Nanobody design against aspartyl/glutamyl-tRNA(Asn/Gln) amidotransferase subunit B

The surface covered by the binder was a mostly helical face with adjoining loops, where glycines and hydrophobic side chains lay among charged residues. It belonged to subunit B of aspartyl/glutamyl-tRNA(Asn/Gln) amidotransferase from a Bacillota bacterium, and the sequence used may be a single domain of that protein. Every structure and outcome below was predicted by computation, and none was tested in the laboratory.

Target sequence: MLSEGGNPKDIASKLGYALINDDSEIVKFVNEVLDANPQSIVDFKGGKDRAFGFLVGQVMKASHGKVNPALTSKILMEELKRR

Starting nanobody (VHH, 125 residues): QVQLVESGGGLVQAGGSLRLSCAASGRTFDDRLDGWFRQAPGKEREFVAAIFWDIDIAYYADSVKGRFTISRDNAKNTVYLQMNSLKPEDTAVYYCAAVSLRNLARILGNEADYWGQGTQVTVSS

Predicted starting complex, target first:
């Protein structure tokens, strides 16, 4: 099990985690990230599309890659609209 | 307009290894997921592996876990797929792909924003 980026054992460990597909668990990670990044919310609502990608990345980091990234993108958009 | 160019395909015996490369050029951007899909004759295109450009997180289809490793070299704007323990069922055209993080839902439908032209991998028994 090899990787050319980062520590190979760390990448292999992340790859061994089961993906979280439960919306309620993903919502928790999303809201944690939104609470920590109020400027990114402002930037997104002001039309700066790179803010959305940054927030997706923060959710993936906070969950150690466990959350389903496609569901995360969908849920993040929904939660941004609520704020 | 991102241009993706695959290389490294070829013929290999079962149990062998190949390393595919995908070089990106044009107006690239950092908030994307890069990946590999494959399509065998008579089958639908299927997801193989993906890696985030800005964070050290990768994903794999169950059929390749433990055998394939995706990696990247950000300085060369290149993504790699190291394929070990190859099997005849890995025979396919391999496409590299890129999708912006806002369009990630496309991956559930085996779609992406940009596609390479593909490179043939043939694994003989």
């Amino acid at each position: 099990m090899l990787s050319e980026g980062g520590n190979p054992k760390d990448i292999a460990s992340k790859l061994g985690y089961a993906l979280i597909n439960d919306d309620s668990e993903i919502v928790k990670f999303v809201n944690e990230v939104l609470d920590a990044n109020p400027q990114s919310i402002v930037d997104f609502k002001g039309g700066k599309d790179r803010a959305f990608g940054f927030l997706v990345g923060q959710v993936m980091k906070a969950s150690h890659g466990k959350v389903n990234p496609a569901l995360t993108s969908k849920i993040l958009m929904e939660e941004l609209k609520r704020r | 307009q991102v241009q993706l160019v695959e290389s490294g395909g070829g013929l290999v015996q079962a149990g062998g290894s190949l390393r595919l490369s995908c070089a990106a050029s044009g107006r690239t951007f950092d908030d994307r997921l890069d990946g590999w899909f494959r399509q065998a004759p008579g089958k639908e295109r299927e997801f193989v592996a993906a890696i985030f450009w800005d964070i050290d997180i990768a994903y794999y289809a169950d059929s390749v876990k433990g055998r394939f490793t995706i990696s990247r070299d950000n300085a060369k704007n290149t993504v790699y797929l190291q394929m070990n323990s190859l099997k005849p069922e890995d025979t396919a055209v391999y496409y590299c792909a890129a999708v912006s993080l806002r369009n990630l839902a496309r991956i559930l439908g085996n779609e992406a924003d940009y596609w390479g032209q593909g490179t043939q991998v043939t694994v003989s028994s």

Residues are numbered sequentially along each chain, not by an antibody scheme, and all mutations were in the binder. At the start, CDR1 met target R50, CDR2 lay around target M60, G65 and P69, and CDR3 reached from target D49 to S73.

Step 1. Y59→L + L101→F, in CDR2 and CDR3, was predicted to diminish binding relative to the starting design. Binder Y59 had rested against target L19, G65 and P69 and hydrogen-bonded to the G65 backbone, while binder L101 had covered target G53 and V56. Leucine has no hydroxyl to make that bond, but the variant could not be placed reliably, and neither mutation could be singled out.

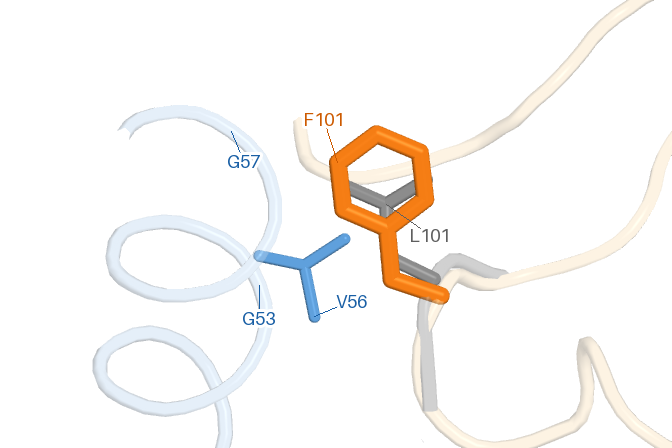
L101→F is shown by target G53, V56 and G57, with the old side chain gray, the new one orange and target residues blue. Dashes in these pictures mark polar contacts in a single prediction; the description keeps to bonds found in a majority of the models.

Step 2. F52→G, in CDR2, diminished predicted binding. The binder's ring had lain against target M60 and P69, and without it no dependable pose emerged. Glycine probably left that hydrophobic patch uncovered and may also have loosened the loop.

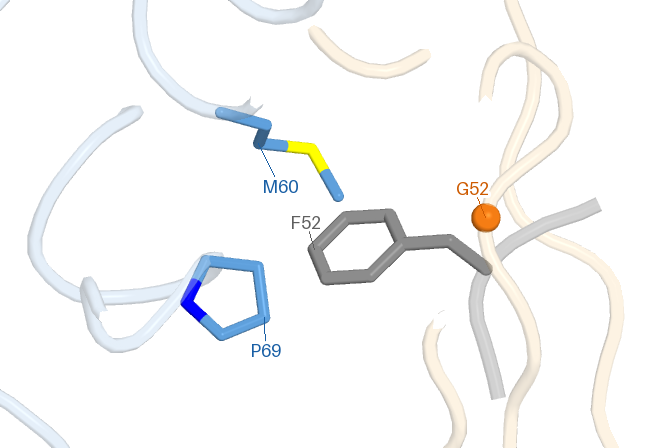
Binder F52→G is shown beside target M60 and P69.

Step 3. D31→N, in CDR1, left predicted binding about the same. Binder D31 had formed a salt bridge with target R50, whereas N31 sat against target G53. The binder shifted and its D30 took over the bridge, which may have offset the loss. The starting design remained the best design so far.

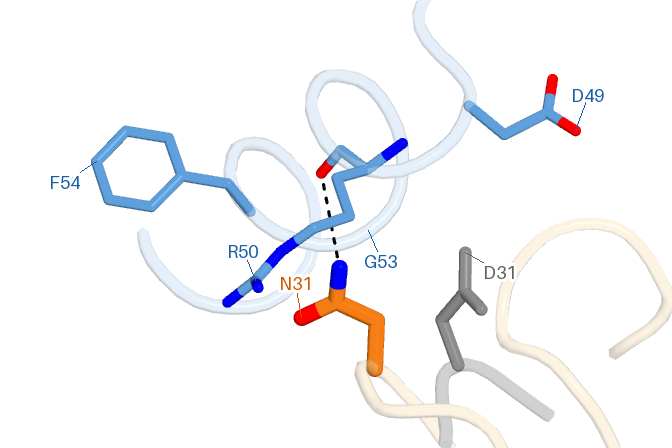
D31→N is shown with target D49, R50, G53 and F54.

Step 4. I55→H + D56→L, both in CDR2, was expected to diminish binding. Binder I55 had contacted target G57 and M60, while binder D56 had no stable partner on the target. A polar histidine may have suited that spot less well than isoleucine, but there was no trustworthy pose to show the cause.

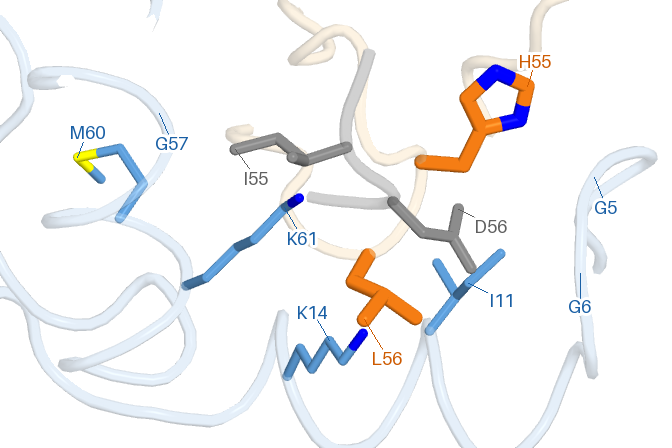
I55→H + D56→L is shown with target residues including G57, M60 and K61.

Step 5. With F52→M in CDR2, modelled binding diminished, and the binder's placement became uncertain. Methionine is hydrophobic, yet it did not substitute for the ring against target M60 and P69. Together with step 2, this suggested that the broad, rigid shape of phenylalanine mattered.

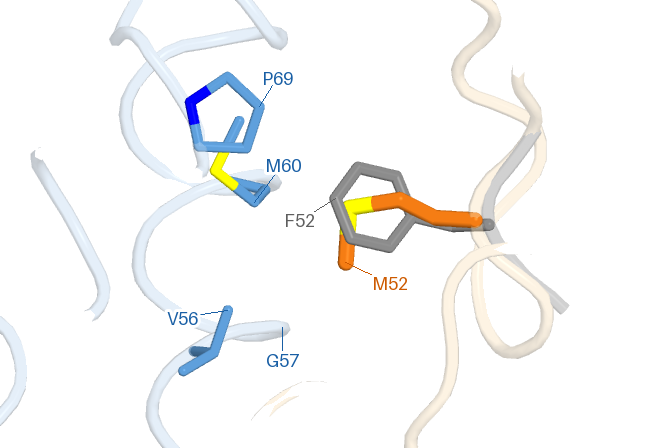
Binder F52→M is shown near target V56, G57, M60 and P69.

Step 6. D31→Q was predicted to boost binding and gave the best design so far. In place of the salt bridge, binder Q31 hydrogen-bonded to the backbone of target R50 and lay against R50 and G53. In the shifted pose, binder D30 paired with target R50, and framework F47 met target K14 and L15. The D30 bridge had also appeared in step 3 without a gain, so glutamine's extra reach over asparagine was a likelier explanation.

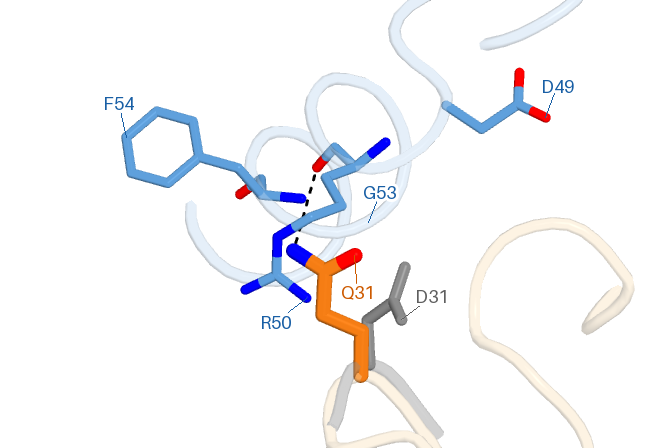
D31→Q is shown with target D49, R50, G53 and F54.

Step 7. L101→Y + R102→M, in CDR3, boosted predicted binding, and both mutations were carried forward alongside Q31. As the pose moved, binder Y101 kept the contacts with target G53 and V56 and added a backbone hydrogen bond to target S73. Binder R102 had formed a salt bridge with target D49 and touched target F52, whereas M102 lay against both and reached target F44. A larger ring and a flexible nonpolar chain plausibly suited this partly hydrophobic surface, though this step did not separate their effects.

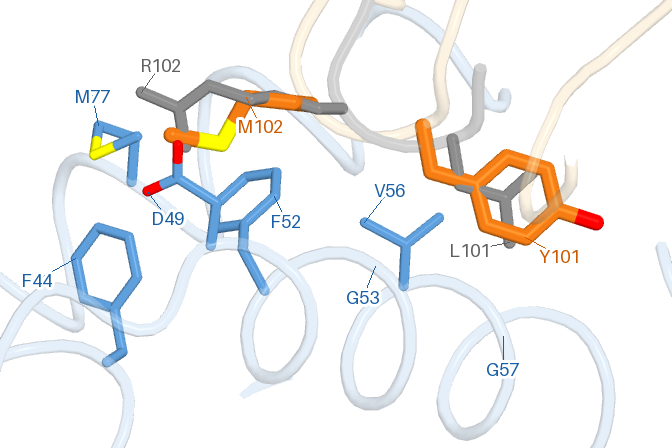
L101→Y + R102→M is shown with target residues including F44, D49, F52, G53 and V56.

Step 8. I57→L + A105→F, in CDR2 and CDR3, made little difference to computed binding and was not kept. Binder L57 retained the contact with target G65 and added M60. Binder A105 had sat against target K74, but F105 only grazed target A70, S73 and K74, and binder M102 lost target F44. Small gains and losses may have cancelled.

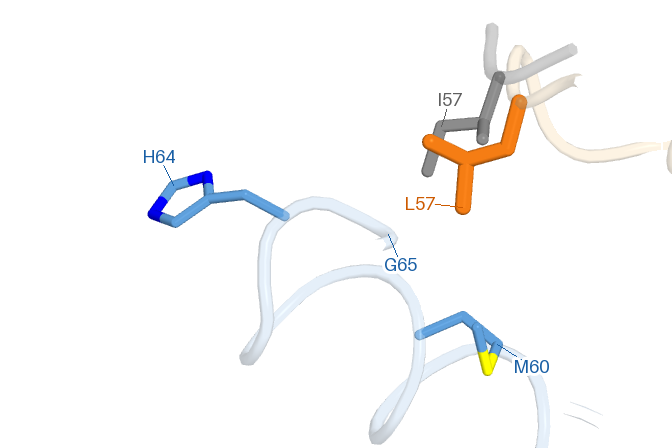
I57→L is shown beside target M60, H64 and G65.

Step 9. F52→T + A105→Y was predicted to diminish binding. Binder T52 still met target M60 but no longer P69, and binder Y105 traded the contact with target K74 for glancing ones with A70 and S73. In the altered pose, binder Y101 gained target M60, but Y59 lost its hydrogen bond to target G65 and M102 lost target F44. The result fitted a need for the ring at binder position 52, although Y105 may have shared the blame.

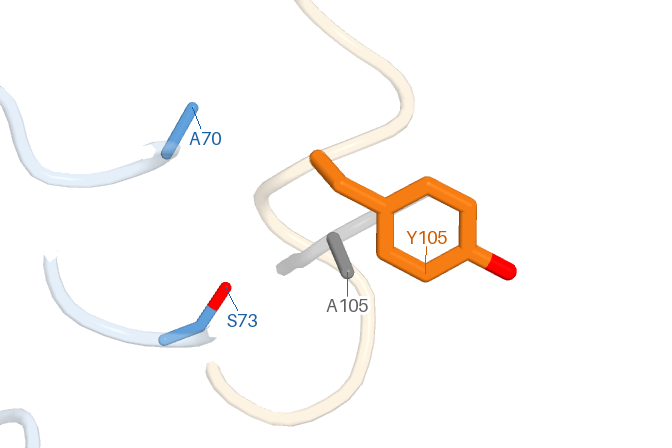
A105→Y is shown near target A70 and S73.

Step 10. I55→V + Y101→F sharply diminished predicted binding. Binder I55 had rested on target G57 and K61, while the shorter valine scarcely reached G57. In a shifted pose, binder F101 met target F52, giving up target G53 and V56 and the backbone hydrogen bond to S73. Each mutation removed just one heavy atom, suggesting a closely fitted site at one or both positions.

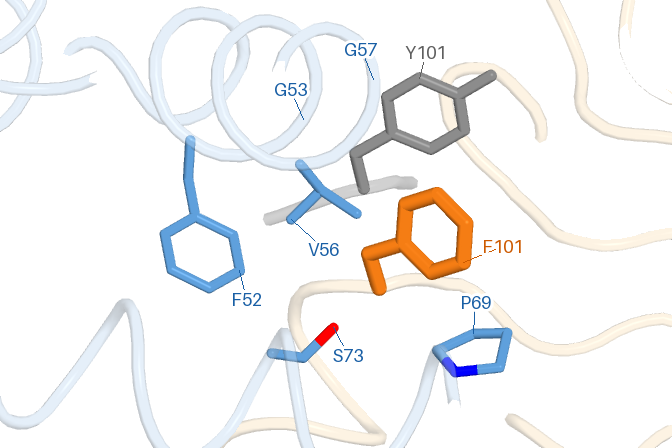
Y101→F is shown with target residues including F52, G53, V56 and S73.

Step 11. A105→F + I107→L, both in CDR3, was expected to boost binding, and the variant became the best design so far. Binder F105 kept alanine's contact with target K74 and added a backbone hydrogen bond to target S73. Binder residue 107 only brushed target A70 before and after, and M102 lost target F44 as the pose moved. Because F105 had brought no net gain in step 8, L107 may have helped the loop settle, or L57 may have masked a benefit there.

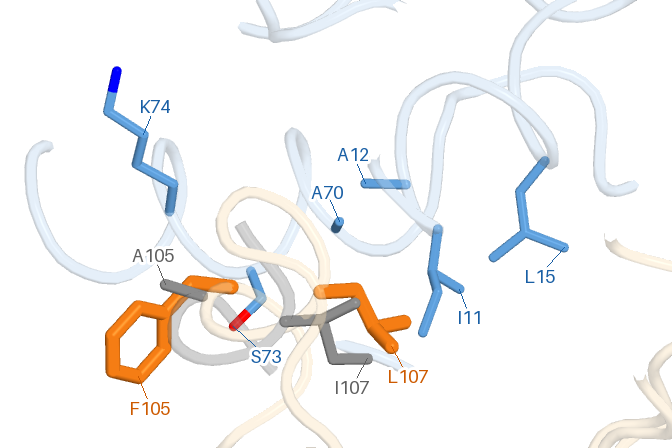
A105→F + I107→L is shown with target residues including A70, S73 and K74.

Step 12. With Q31→R + F105→M, modelled binding diminished greatly. Binder R31 lay against target G53 and F54 but lost glutamine's hydrogen bond and packing with target R50. Binder M105 still touched target K74 but lacked the bond to S73. The two missing hydrogen bonds could explain the drop, as could a new positive charge near target R50.

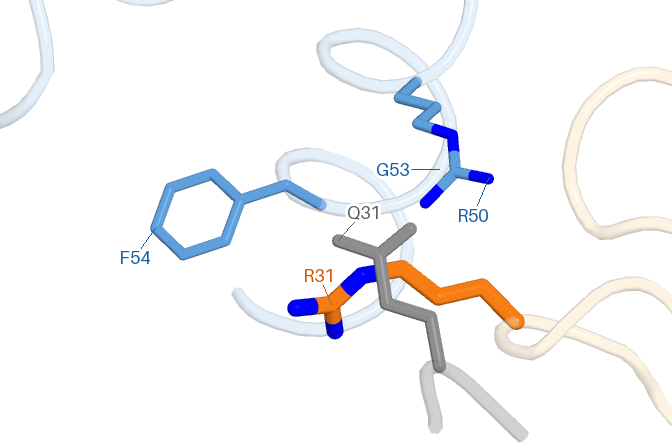
Q31→R is shown beside target R50, G53 and F54.

Step 13. D30→N + L107→Y diminished computed binding. Neutral N30 could not keep the binder's salt bridge with target R50 and found no other lasting contact. Binder Y107 skimmed target A70 as leucine had, while the pose shifted and binder F105 came away from target K74. The lost charge pair was a plausible cause, though it was not tested alone.

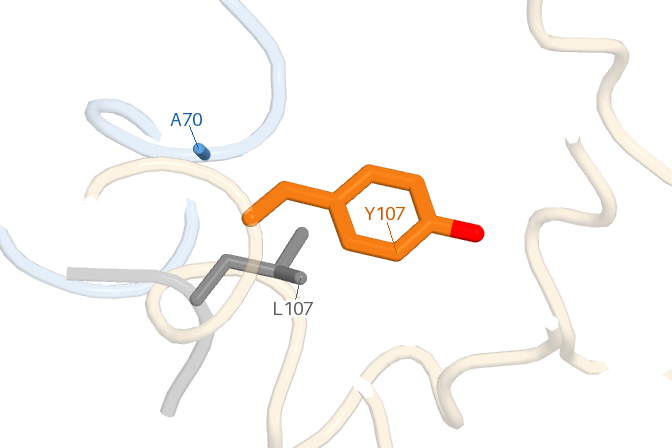
L107→Y is shown near target A70.

Step 14. I57→Q + L108→F, in CDR2 and CDR3, was predicted to diminish binding by a wide margin. Binder Q57 kept target G65 but lost M60, which I57 had reached in the best design so far, and binder Q31 no longer lay against target R50. Binder F108 retained target A70 and L71 and added G5 and A12, and further contacts appeared elsewhere. The contacts did not readily explain so large a drop, though a polar amide beside target M60 or excess bulk at binder position 108 may have contributed.

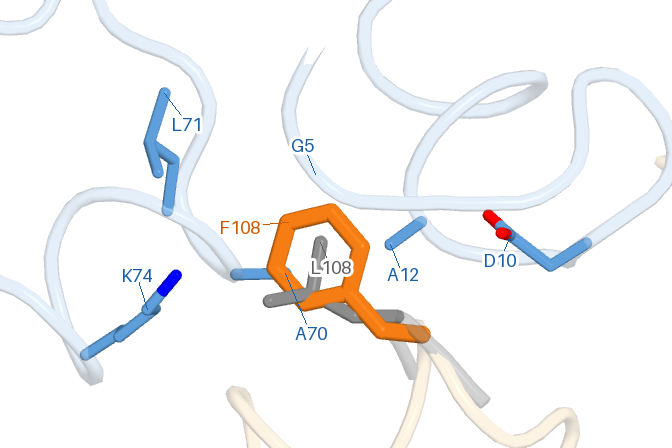
L108→F is shown with target residues including G5, A12, A70 and L71.

Step 15. L108→S greatly diminished predicted binding. Binder L108 had covered target A70 and L71, whereas serine made no consistent contact and the pose moved. This single mutation pointed to leucine as a hydrophobic anchor that a short, polar side chain could not replace.

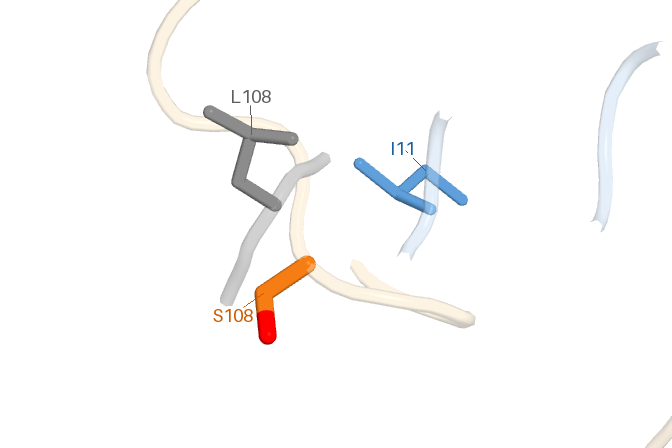
L108→S is shown with target I11.

Step 16. M102→R, a return to the starting residue, left expected binding essentially unchanged, and methionine was retained. Binder M102 had lain against target D49 and F52, while arginine kept the latter contact and restored the salt bridge to D49. Either long side chain seemed to serve. This hinted that Y101 had driven the gain in step 7, although the surrounding loop had since changed.

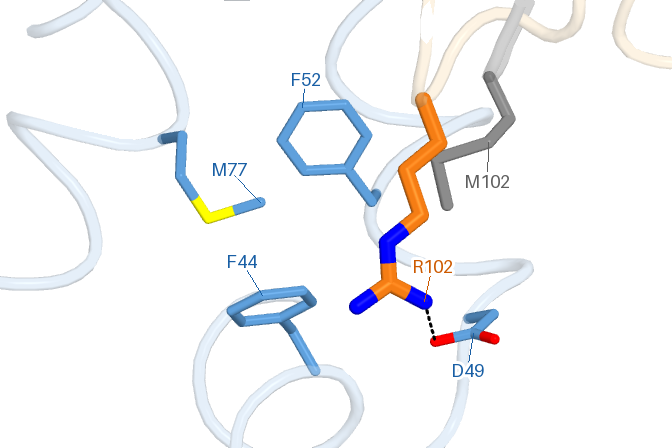
M102→R is shown with target F44, D49, F52 and M77.

Step 17. Y101→E, in CDR3, was predicted to diminish binding severely. Binder Y101 had lain over target G53 and V56, and the variant yielded no reliable pose. Glutamate probably fared badly because it put a charge on a nonpolar patch that had accommodated leucine and tyrosine.

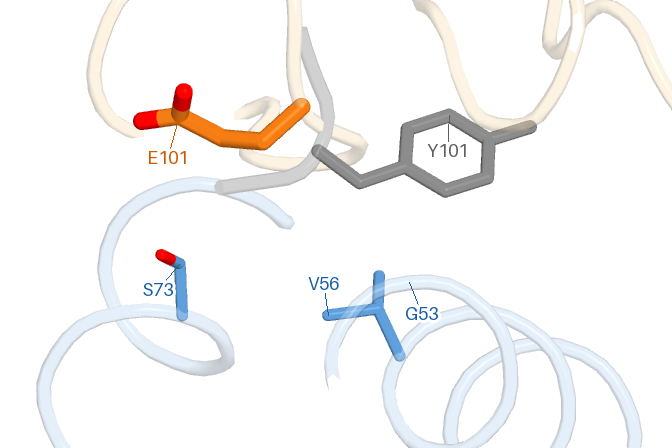
Y101→E is shown near target G53, V56 and S73.

The best design overall came from step 11 and carried D31→Q + L101→Y + R102→M + A105→F + I107→L. Together these mutations were predicted to boost binding greatly over the start, with moderate confidence in the modelled interface.

Final sequence: QVQLVESGGGLVQAGGSLRLSCAASGRTFDQRLDGWFRQAPGKEREFVAAIFWDIDIAYYADSVKGRFTISRDNAKNTVYLQMNSLKPEDTAVYYCAAVSYMNLFRLLGNEADYWGQGTQVTVSS

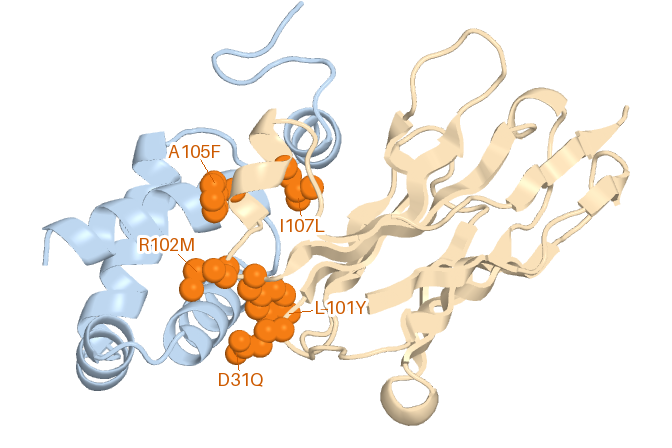
The whole final complex is shown with the target pale blue, the binder pale orange and side chains that differ from the start as orange spheres.

The predictions favored a binder that covered this face with hydrophobic side chains and secured it with a few polar bonds. In CDR1, that meant an acidic D30 for the charge of target R50 and a long, neutral Q31 for its backbone. In CDR2, it meant an aromatic F52 over target M60 and P69. Binder I55, I57 and Y59, the last bonded to the backbone of target G65, also appeared worth keeping, although they were changed only in paired mutations.

In CDR3, the predictions favored Y101 over target G53 and V56, F105 by target S73 and K74 in combination with binder L107, and an aliphatic L108 on target A70 and L71. Binder position 102 accepted methionine or arginine, and L104, on target P69, was never varied. The clearest things to avoid in the binder were removing the ring at 52, placing an acid at 101 and putting a small polar residue at 108.